Side-chain changes in a nanobody against a Pseudomonas type III secretion protein

The target was a type III secretion protein from Pseudomonas: MSDHLAWAQWWASPWQFSHPDATSAHAYHAVPALCRSQPALACAALGIEPCLPPPPCATVLGLALASREQFDLAMALLELTCHPNLDSPLCDEHRKWCERLAKALHPDALLQPEDDPMQLLRAWVEPAVWQRLRLRLPPDRVQALETTHLPFDDAHGRLNTLWQAIVWRIDATGSETTRR

The starting nanobody, numbered sequentially along the chain, was: EVQLLESGGGEVQPGGSLRLSCAASGFTFSNYTMSWYRQAPGKQREWVSTIYPWGFRLYAESVKGRFTISRDNAKNTLYLQMSSLRAEDTAVYYCAARSRTGANYRRRRESGYDYWGQGTLVTVKP

Structure prediction before any mutation:
Amino acid sequence: MSDHLAWAQWWASPWQFSHPDATSAHAYHAVPALCRSQPALACAALGIEPCLPPPPCATVLGLALASREQFDLAMALLELTCHPNLDSPLCDEHRKWCERLAKALHPDALLQPEDDPMQLLRAWVEPAVWQRLRLRLPPDRVQALETTHLPFDDAHGRLNTLWQAIVWRIDATGSETTRR
Amino acid sequence: EVQLLESGGGEVQPGGSLRLSCAASGFTFSNYTMSWYRQAPGKQREWVSTIYPWGFRLYAESVKGRFTISRDNAKNTLYLQMSSLRAEDTAVYYCAARSRTGANYRRRRESGYDYWGQGTLVTVKP
């Protein structure tokens, strides 16, 4: 199945799977209606600059189209991989998986102790992709991420491997997500 | 200074309900992962439920379908709605908080949580 159609559809209408609060600002009560009838105004209201899509990226698309539960799990997996000593409620299979990934990639080495691990998503993707993908996050988290300077410049290969692994994991997840 | 204050504990009959609250202050509540733990007499502390800052909720198998975790970021309050209570639910219930980014500066790494409350007792009569 080609990713090109799904990528183009997402690029044109990135708000389909947005976080509920991302489109509910008081000044833009009509954003859902704008998204249906006037996409250019919707983009402006959401702070999305118009531009041609970059080449499709299956990993980005996997995050963009993930179910709410899959996206939530991706964030929990990222957090645990960056901080493997956390007493996580995730099941043993997920905890061991995150421990192995942390050992292989050391994503915490890219972060200061106080950094939000989602900086690794922001640092990995181009700004135009970030403007669309950030719609999946709560607006206050996006604001906090964007007011912090990125701590690093050159880790794209490691970040690509990290996000490919996470997206594979949330697609492959079975029924058990919690420990006993 | 940071404070977590649990309330709402008490005695209840089997099958009854209680709602626990945890009032938080001294940190940006909306950025924190919040959890409930419990400890019965003579047993190790056990995890009950977690709610992430983005709303993801997880439950221990022993409480699924009976307990509901929630948070009110405007009131800086964590809740645990407990239903269909059983004798084995008798314990001191603790709330715990950790930041989205992991460890706070100065915090200890035991359990991975930055802050713990002092607990509230729930007794389910036999």
């Amino acid at each position: 199945m080609s990713d090109h159609l799904a990528w183009a559809q997402w690029w044109a209408s990135p708000w389909q799977f947005s976080h509920p609060d991302a489109t509910s600002a008081h000044a833009y009560h009509a954003v859902p209606a704008l998204c249906r009838s006037q996409p250019a105004l919707a983009c402006a209201a959401l702070g999305i600059e118009p531009c041609l899509p970059p080449p499709p990226c299956a990993t980005v698309l996997g995050l963009a189209l993930a179910s709410r539960e899959q996206f939530d799990l991706a964030m929990a997996l990222l957090e645990l991989t960056c901080h493997p000593n956390l007493d996580s409620p995730l099941c043993d299979e997920h905890r061991k998986w995150c421990e192995r990934l942390a050992k292989a990639l050391h994503p915490d080495a890219l972060l200061q102790p106080e950094d939000d691990p989602m900086q690794l998503l922001r640092a990995w993707v181009e700004p135009a992709v970030w403007q669309r993908l950030r719609l999946r996050l709560p607006p206050d988290r996006v604001q906090a991420l964007e007011t912090t300077h990125l701590p690093f410049d050159d880790a794209h290969g490691r970040l690509n491997t990290l996000w490919q692994a996470i997206v594979w994991r949330i697609d492959a997840t079975g029924s058990e997500t919690t420990r006993r | 200074e940071v404070q977590l204050l649990e309330s709402g504990g008490g005695e209840v009959q089997p099958g009854g309900s209680l709602r626990l609250s945890c009032a938080a202050s001294g940190f940006t509540f909306s950025n924190y992962t919040m959890s409930w733990y419990r400890q019965a007499p003579g047993k190790q502390r056990e995890w009950v439920s977690t709610i992430y800052p983005w709303g993801f909720r997880l439950y221990a198998e022993s409480v699924k379908g009976r307990f509901t975790i929630s948070r009110d970021n405007a009131k800086n309050t964590l809740y645990l709605q407990m239903s269909s209570l059983r004798a084995e639910d008798t314990a001191v219930y603790y709330c715990a908080a950790r930041s989205r980014t992991g460890a706070n500066y100065r915090r200890r790494r035991e359990s991975g949580y930055d802050y713990w409350g002092q607990g509230t007792l729930v007794t389910v009569k036999p």

All structures here were computed, and the binding outcomes are predictions from those models rather than measurements.

1. Swapped into the starting nanobody, the first baseline, Y52F was predicted to impair binding severely. Y52, in the binder's CDR2 loop, had rested against the target's A76 and P89. Phenylalanine keeps the ring and drops only the hydroxyl, yet this candidate could not be placed reliably on the target. The old contacts did not explain so large a loss, and Y52 stayed.

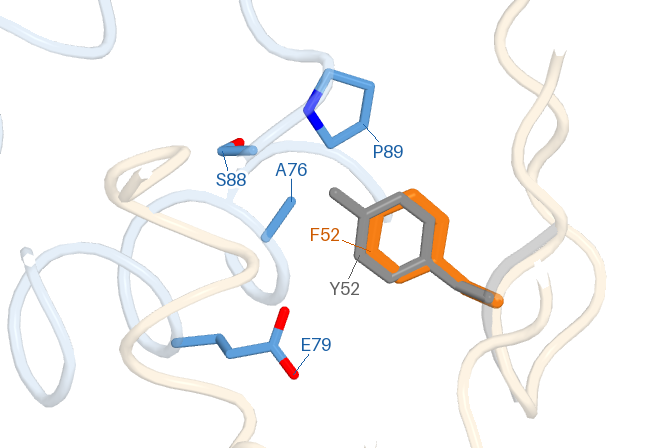
Y52F overlaid on the earlier pose near target A76, E79, S88 and P89, with the old side chain gray, the new one orange and target residues blue. Dashes in these pictures mark polar contacts in a single prediction; the discussion ignores those that don't recur across predictions.

2. Applied to the baseline, Y105R strongly favored predicted binding. Neither side chain at this CDR3 position held a steady contact with the target. Elsewhere, the binder's R100 stopped pressing against target R141, and its T101 left target D115 and D116. Extra positive charge may have suited this acidic surface, or the loop may have eased a repulsion between two arginines, but both ideas are inferences. This candidate became the baseline.

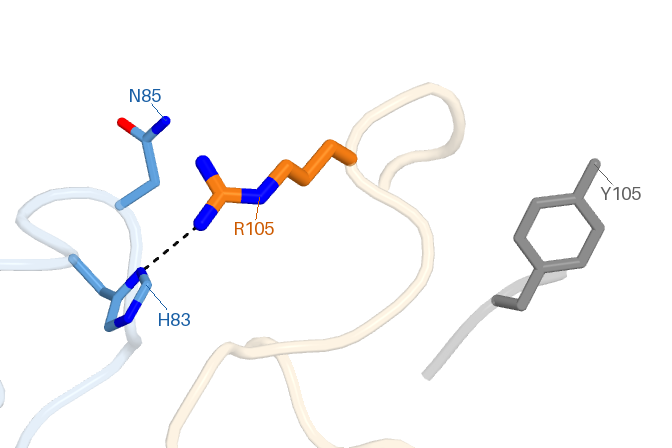
Y105R near target H83 and N85, with the old binder overlaid on the new pose.

3. The expected effect of W54Y/R100S on affinity was highly detrimental. In CDR2, W54 had hydrogen-bonded to the backbone of target D72 and lain against D72, M75, A76, P138 and R141. In CDR3, R100 had touched target D116 and P117. No convincing complex emerged with the replacements. Tyrosine may have been unable to reproduce tryptophan's broad surface and hydrogen-bond geometry, though this candidate alone could not separate the two changes. It was set aside.

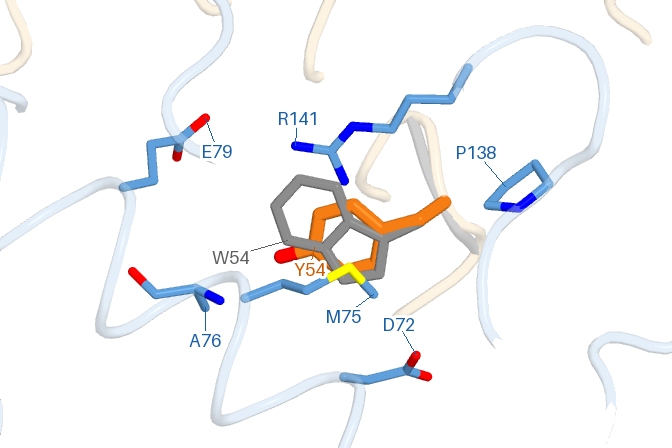
W54Y overlaid on the earlier pose, with target D72, M75, A76, E79, P138 and R141.

4. Following L58D/T101N, the nanobody was predicted to bind far more weakly. Its L58 had packed against target P89 and T178, and its T101 against target H83, whereas the new candidate had no dependable pose. Aspartate is costly to pull out of water and press against a proline ring, which is one plausible cause, but the asparagine could also have contributed. Neither change was kept.

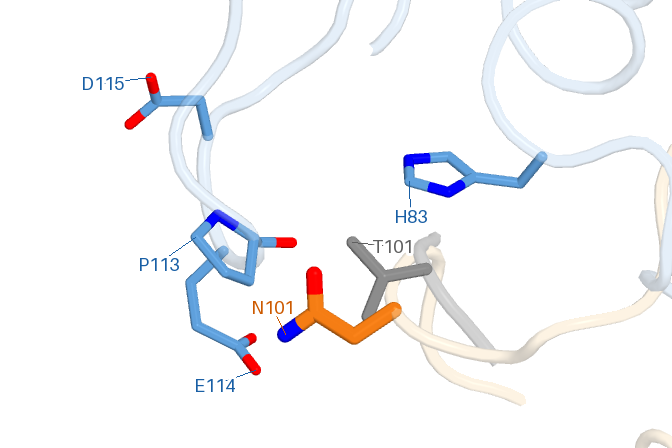
T101N overlaid on the earlier pose, with target H83, P113, E114 and D115.

5. For F56I, the predicted effect on binding was strongly unfavorable. The binder's F56 had covered D72, L73 and A76 on a target helix, and with isoleucine the binding orientation became uncertain. Both side chains are hydrophobic, so the loss suggested that this patch needed the reach or flat face of a ring. F56 remained.

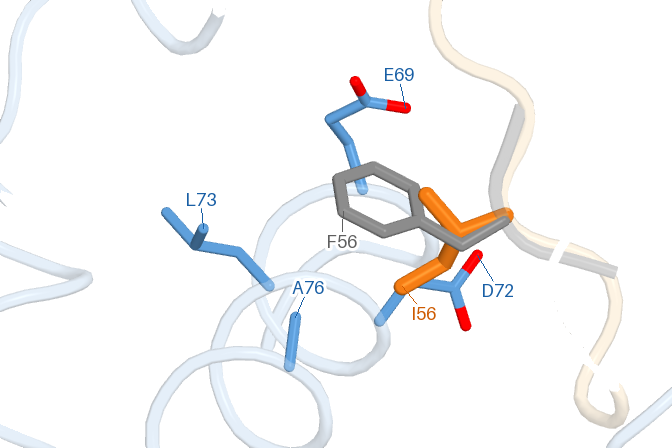
F56I overlaid on the earlier pose, beside target E69, D72, L73 and A76.

6. Introduced into the baseline, S99T/R100E sharply impaired modelled binding. The binder's S99 had made no lasting contact, while its R100 had sat against target D116 and P117. The candidate yielded no trustworthy complex. Reversing the charge next to an aspartate probably introduced repulsion, although the branched threonine might also have disturbed CDR3. The baseline stood.

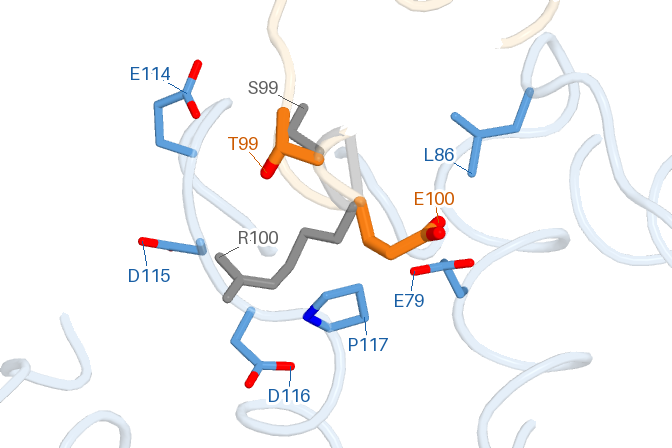
S99T/R100E overlaid on the earlier pose, with target E79, L86 and E114 through P117.

7. Applied to the baseline, Y52T/S111H heavily disfavored predicted binding. The binder's Y52 had contacted target A76 and P89, while its S111 had only grazed target D87. The new side chains could not be located with confidence. Trading a large ring for a short threonine seemed the likelier problem, given how sensitive position 52 had already been, but the changes were not tested separately. Both were dropped.

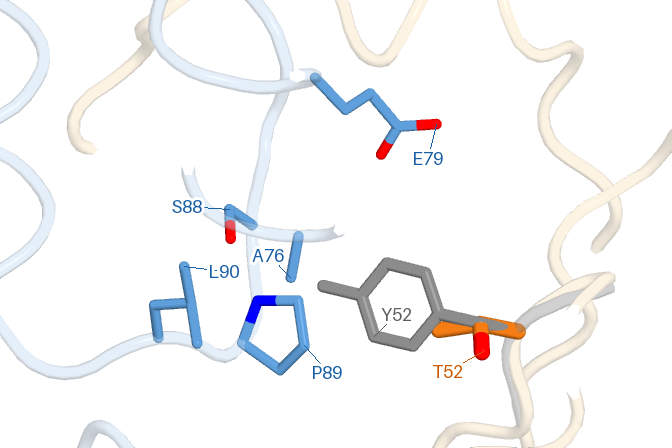
Y52T overlaid on the earlier pose, with target A76, E79, S88, P89 and L90.

8. The computed effect of Y52F on affinity, now with R105 present, was again severely detrimental. Tyrosine's packing against target A76 and P89 gave way to a model with no settled binding position. The gain from R105 evidently did not make the hydroxyl dispensable, and Y52 was retained.

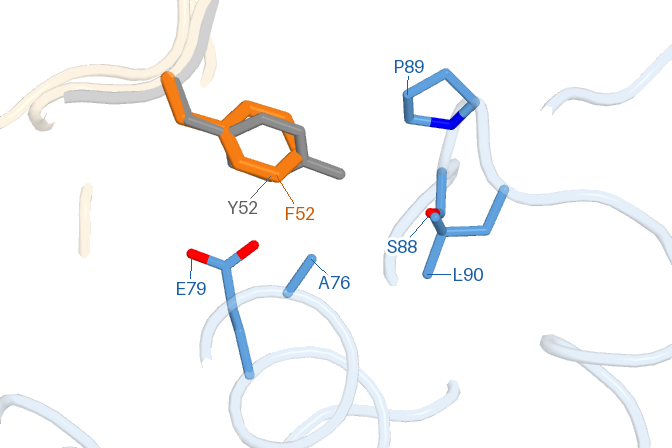
Y52F overlaid on the earlier pose, near target A76, E79, S88, P89 and L90.

9. After R98L/R100E, the nanobody was expected to bind much more weakly. Its R98 had formed a salt bridge with target E79, leaned on L86 and hydrogen-bonded to the backbone of D87, while its R100 had met target D116 and P117. No reliable pose remained. Leucine can make neither of R98's polar interactions, and glutamate brought negative charge toward an acidic patch, so either change could have done the damage. Both were discarded.

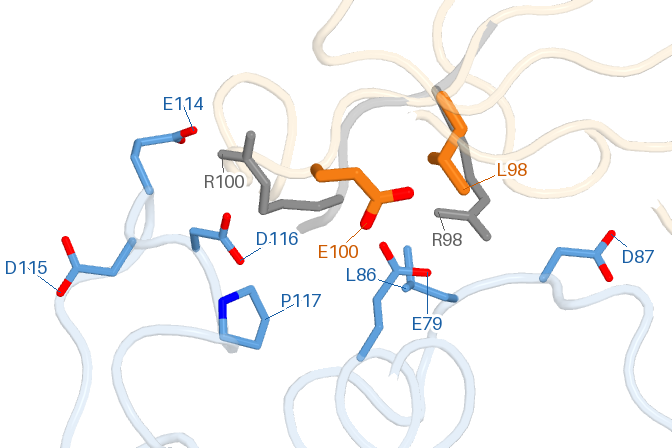
R98L/R100E overlaid on the earlier pose, with target E79, L86, D87 and E114 through P117.

10. The prediction for T33R/T50I was very unfavorable to binding. T33, in CDR1, had just brushed target E79, and T50, in CDR2, had rested on target P89. Arginine near a glutamate and isoleucine near a proline both sound compatible, but the model found no credible arrangement for the complex. One or both larger side chains may have crowded the interface. The threonines stayed.

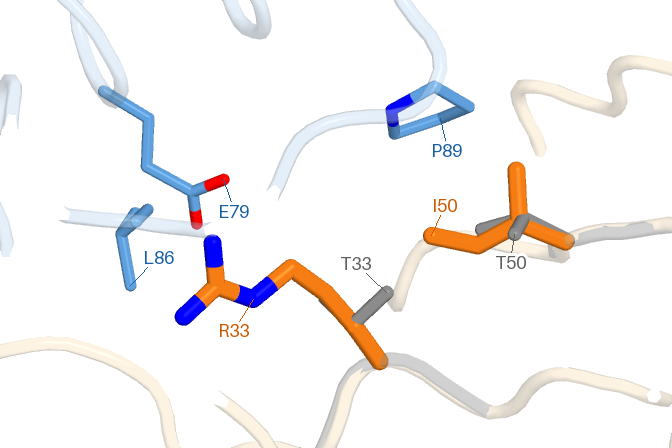
T33R/T50I overlaid on the earlier pose, with target E79, L86 and P89.

11. Swapped into the baseline, R100S/S111F boosted predicted binding. Where R100 had lain against target D116 and P117, S100 touched target E79 and hydrogen-bonded to it. F111, like the serine before it, only skimmed target D87. The binder's W54 also gained contact with target E79, and its T101 with target D115. A small hydrogen-bond donor may have let the loops settle around E79, although neither change could be credited alone. In hindsight, this pointed to W54Y as the likelier liability in candidate 3. R100S and S111F joined Y105R in the new baseline.

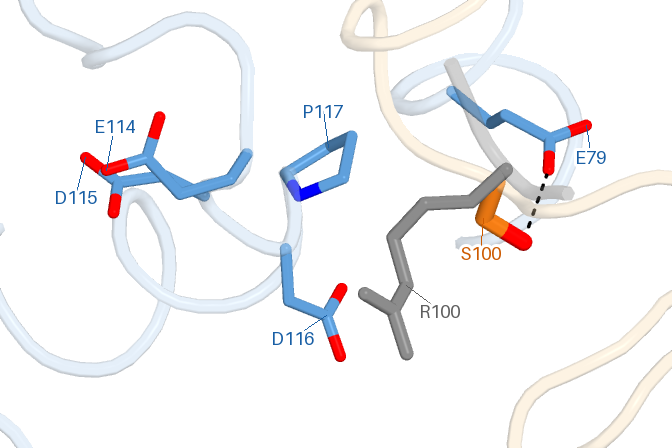
R100S with target E79, E114, D115, D116 and P117.

12. Made on this new baseline, F56Y disfavored binding in the model. Tyrosine covered the same target residues as phenylalanine, namely D72, L73 and A76, so the contacts did not account for the decline. Perhaps the added hydroxyl lost some contact with water without gaining a hydrogen-bond partner. F56 was kept.

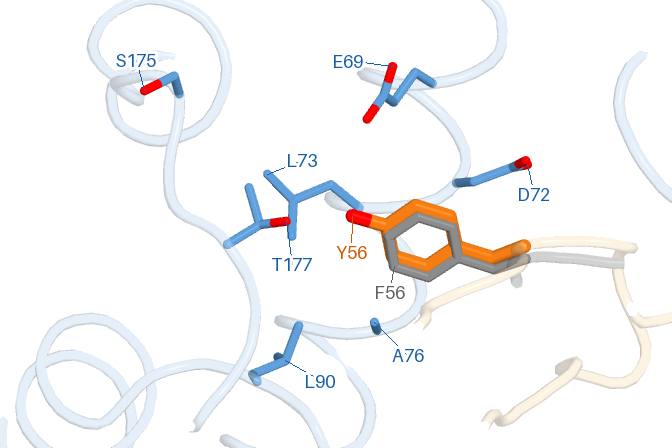
F56Y among target E69, D72, L73, A76, L90, S175 and T177.

13. The predicted effect of Y52F on affinity, this time alongside S100 and F111, was once more highly detrimental. Here the candidate did have a usable pose, and F52 met target A76 and P89 just as tyrosine had. Elsewhere, the binder's W54 and S100 both lost their packing against target E79, and S100 gained a hydrogen bond to target R141. The hydroxyl may therefore have helped organize its neighbors, even without a hydrogen bond of its own to the target. The baseline was unchanged.

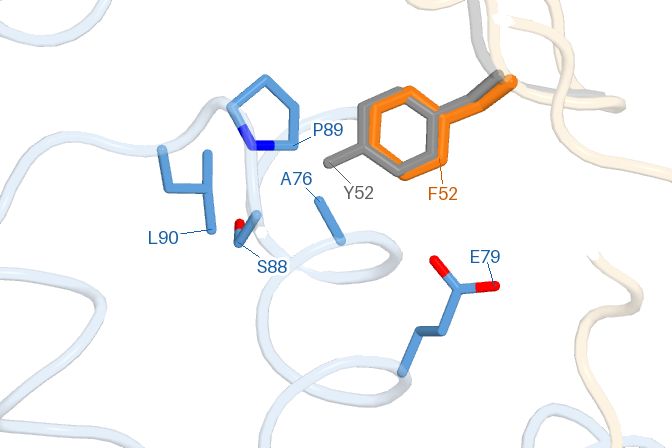
Y52F with target A76, E79, S88, P89 and L90.

14. Following F56V, the nanobody was predicted to hold the target far more weakly. The ring that had spanned target D72, L73 and A76 was gone, and the complex could no longer be modelled with confidence. Valine echoed isoleucine, while tyrosine had cost less, supporting the inference that this helix face preferred an aromatic ring to a branched aliphatic group. The change was dropped.

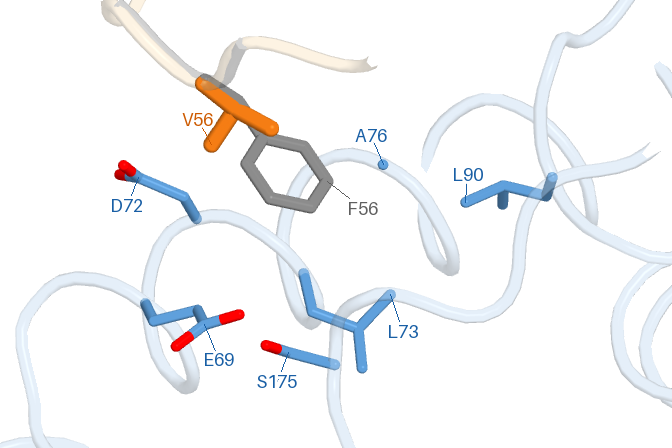
F56V overlaid on the earlier pose, with target E69, D72, L73, A76, L90 and S175.

15. For S100M/T101R, the computed effect on binding was unfavorable. M100 reached target E79, D116 and M118 but lacked serine's hydrogen bond to E79. R101 touched target E114 and D116, where threonine had touched E114 and D115. The binder's S30 gained contact with target D140, and its F111 formed a backbone hydrogen bond with target D87. Meanwhile, W54 parted from target E79, L58 from target T178, and A103 lost its backbone hydrogen bond with target P113. The new contacts apparently did not repay those losses, though the blame could not be divided between the changes. Neither was carried forward.

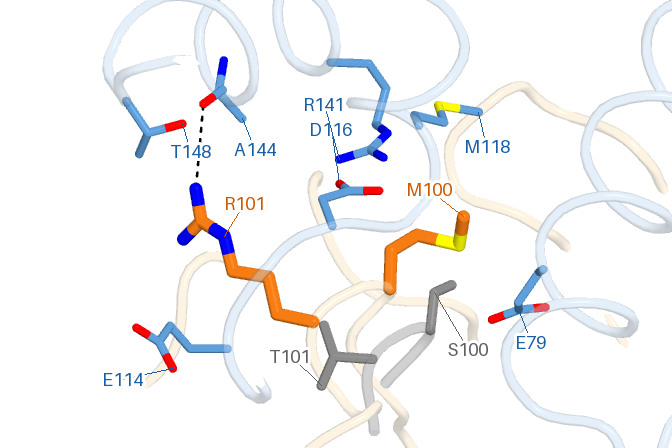
S100M/T101R with target E79, E114, D116, M118 and R141.

16. Swapped into the baseline, F111H left predicted binding essentially unaltered. Phenylalanine had made only glancing contact with target D87, whereas histidine packed against it and formed a hydrogen bond. Such a bond can merely replace one with water, which may be why it brought no clear gain. F111 stayed.

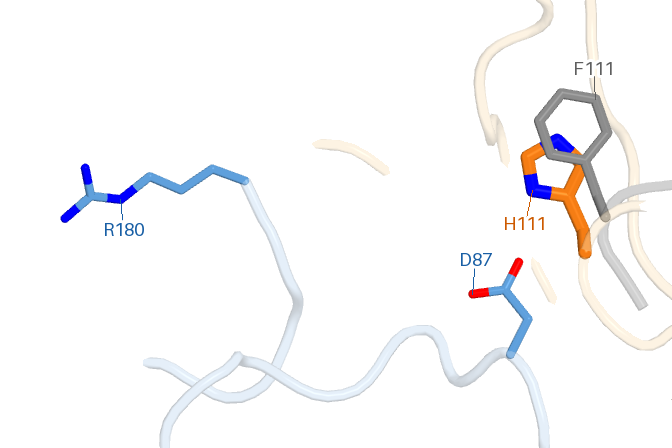
F111H with target D87 and R180.

The best design overall was candidate 11, which carried R100S/Y105R/S111F and was predicted to bind far better than the starting nanobody: EVQLLESGGGEVQPGGSLRLSCAASGFTFSNYTMSWYRQAPGKQREWVSTIYPWGFRLYAESVKGRFTISRDNAKNTLYLQMSSLRAEDTAVYYCAARSSTGANRRRRREFGYDYWGQGTLVTVKP

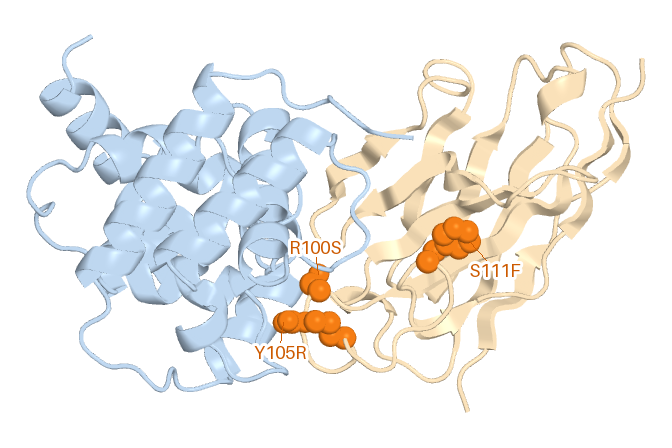
The final complex, with the target pale blue, the binder pale orange and the side chains that differ from the start shown as orange spheres.

In this confidently modelled complex, CDR2 supplied a largely nonpolar surface. The predictions favored W54 against the target helix from D72 to E79, with a hydrogen bond to the D72 backbone and a further contact with M118. They favored phenylalanine at binder position 56, over target D72, L73 and A76, and tyrosine, hydroxyl included, at position 52, between target A76 and P89. The binder's T50, L58 and framework W47 completed the packing around that proline, although W47 was never varied.

CDR3 supplied most of the polar interactions. The favored combination addressed target E79 with both a salt bridge from R98 and a hydrogen bond from the small S100. The binder's T101 lay against target E114 and D115, while the backbones of G102 and A103 bonded to target P113. Arginine at binder position 105 gave the only gain traceable to a single change, and it hydrogen-bonded to target H83 in the final model, although that bond was not steady when it was introduced. Binder position 111 accepted phenylalanine and histidine about equally.

The predictions argued most directly against removing the hydroxyl of Y52 or replacing F56, especially with a branched aliphatic residue. With less certainty, because these changes came in pairs, they also argued against shrinking W54, giving up R98, placing acids at binder positions 58 or 100, or enlarging the side chains at 33 and 50 or at 100 and 101. What they favored for this target was an intact aromatic cluster in CDR2, beside a CDR3 with arginines at 98 and 105 and a small hydrogen-bond donor at 100.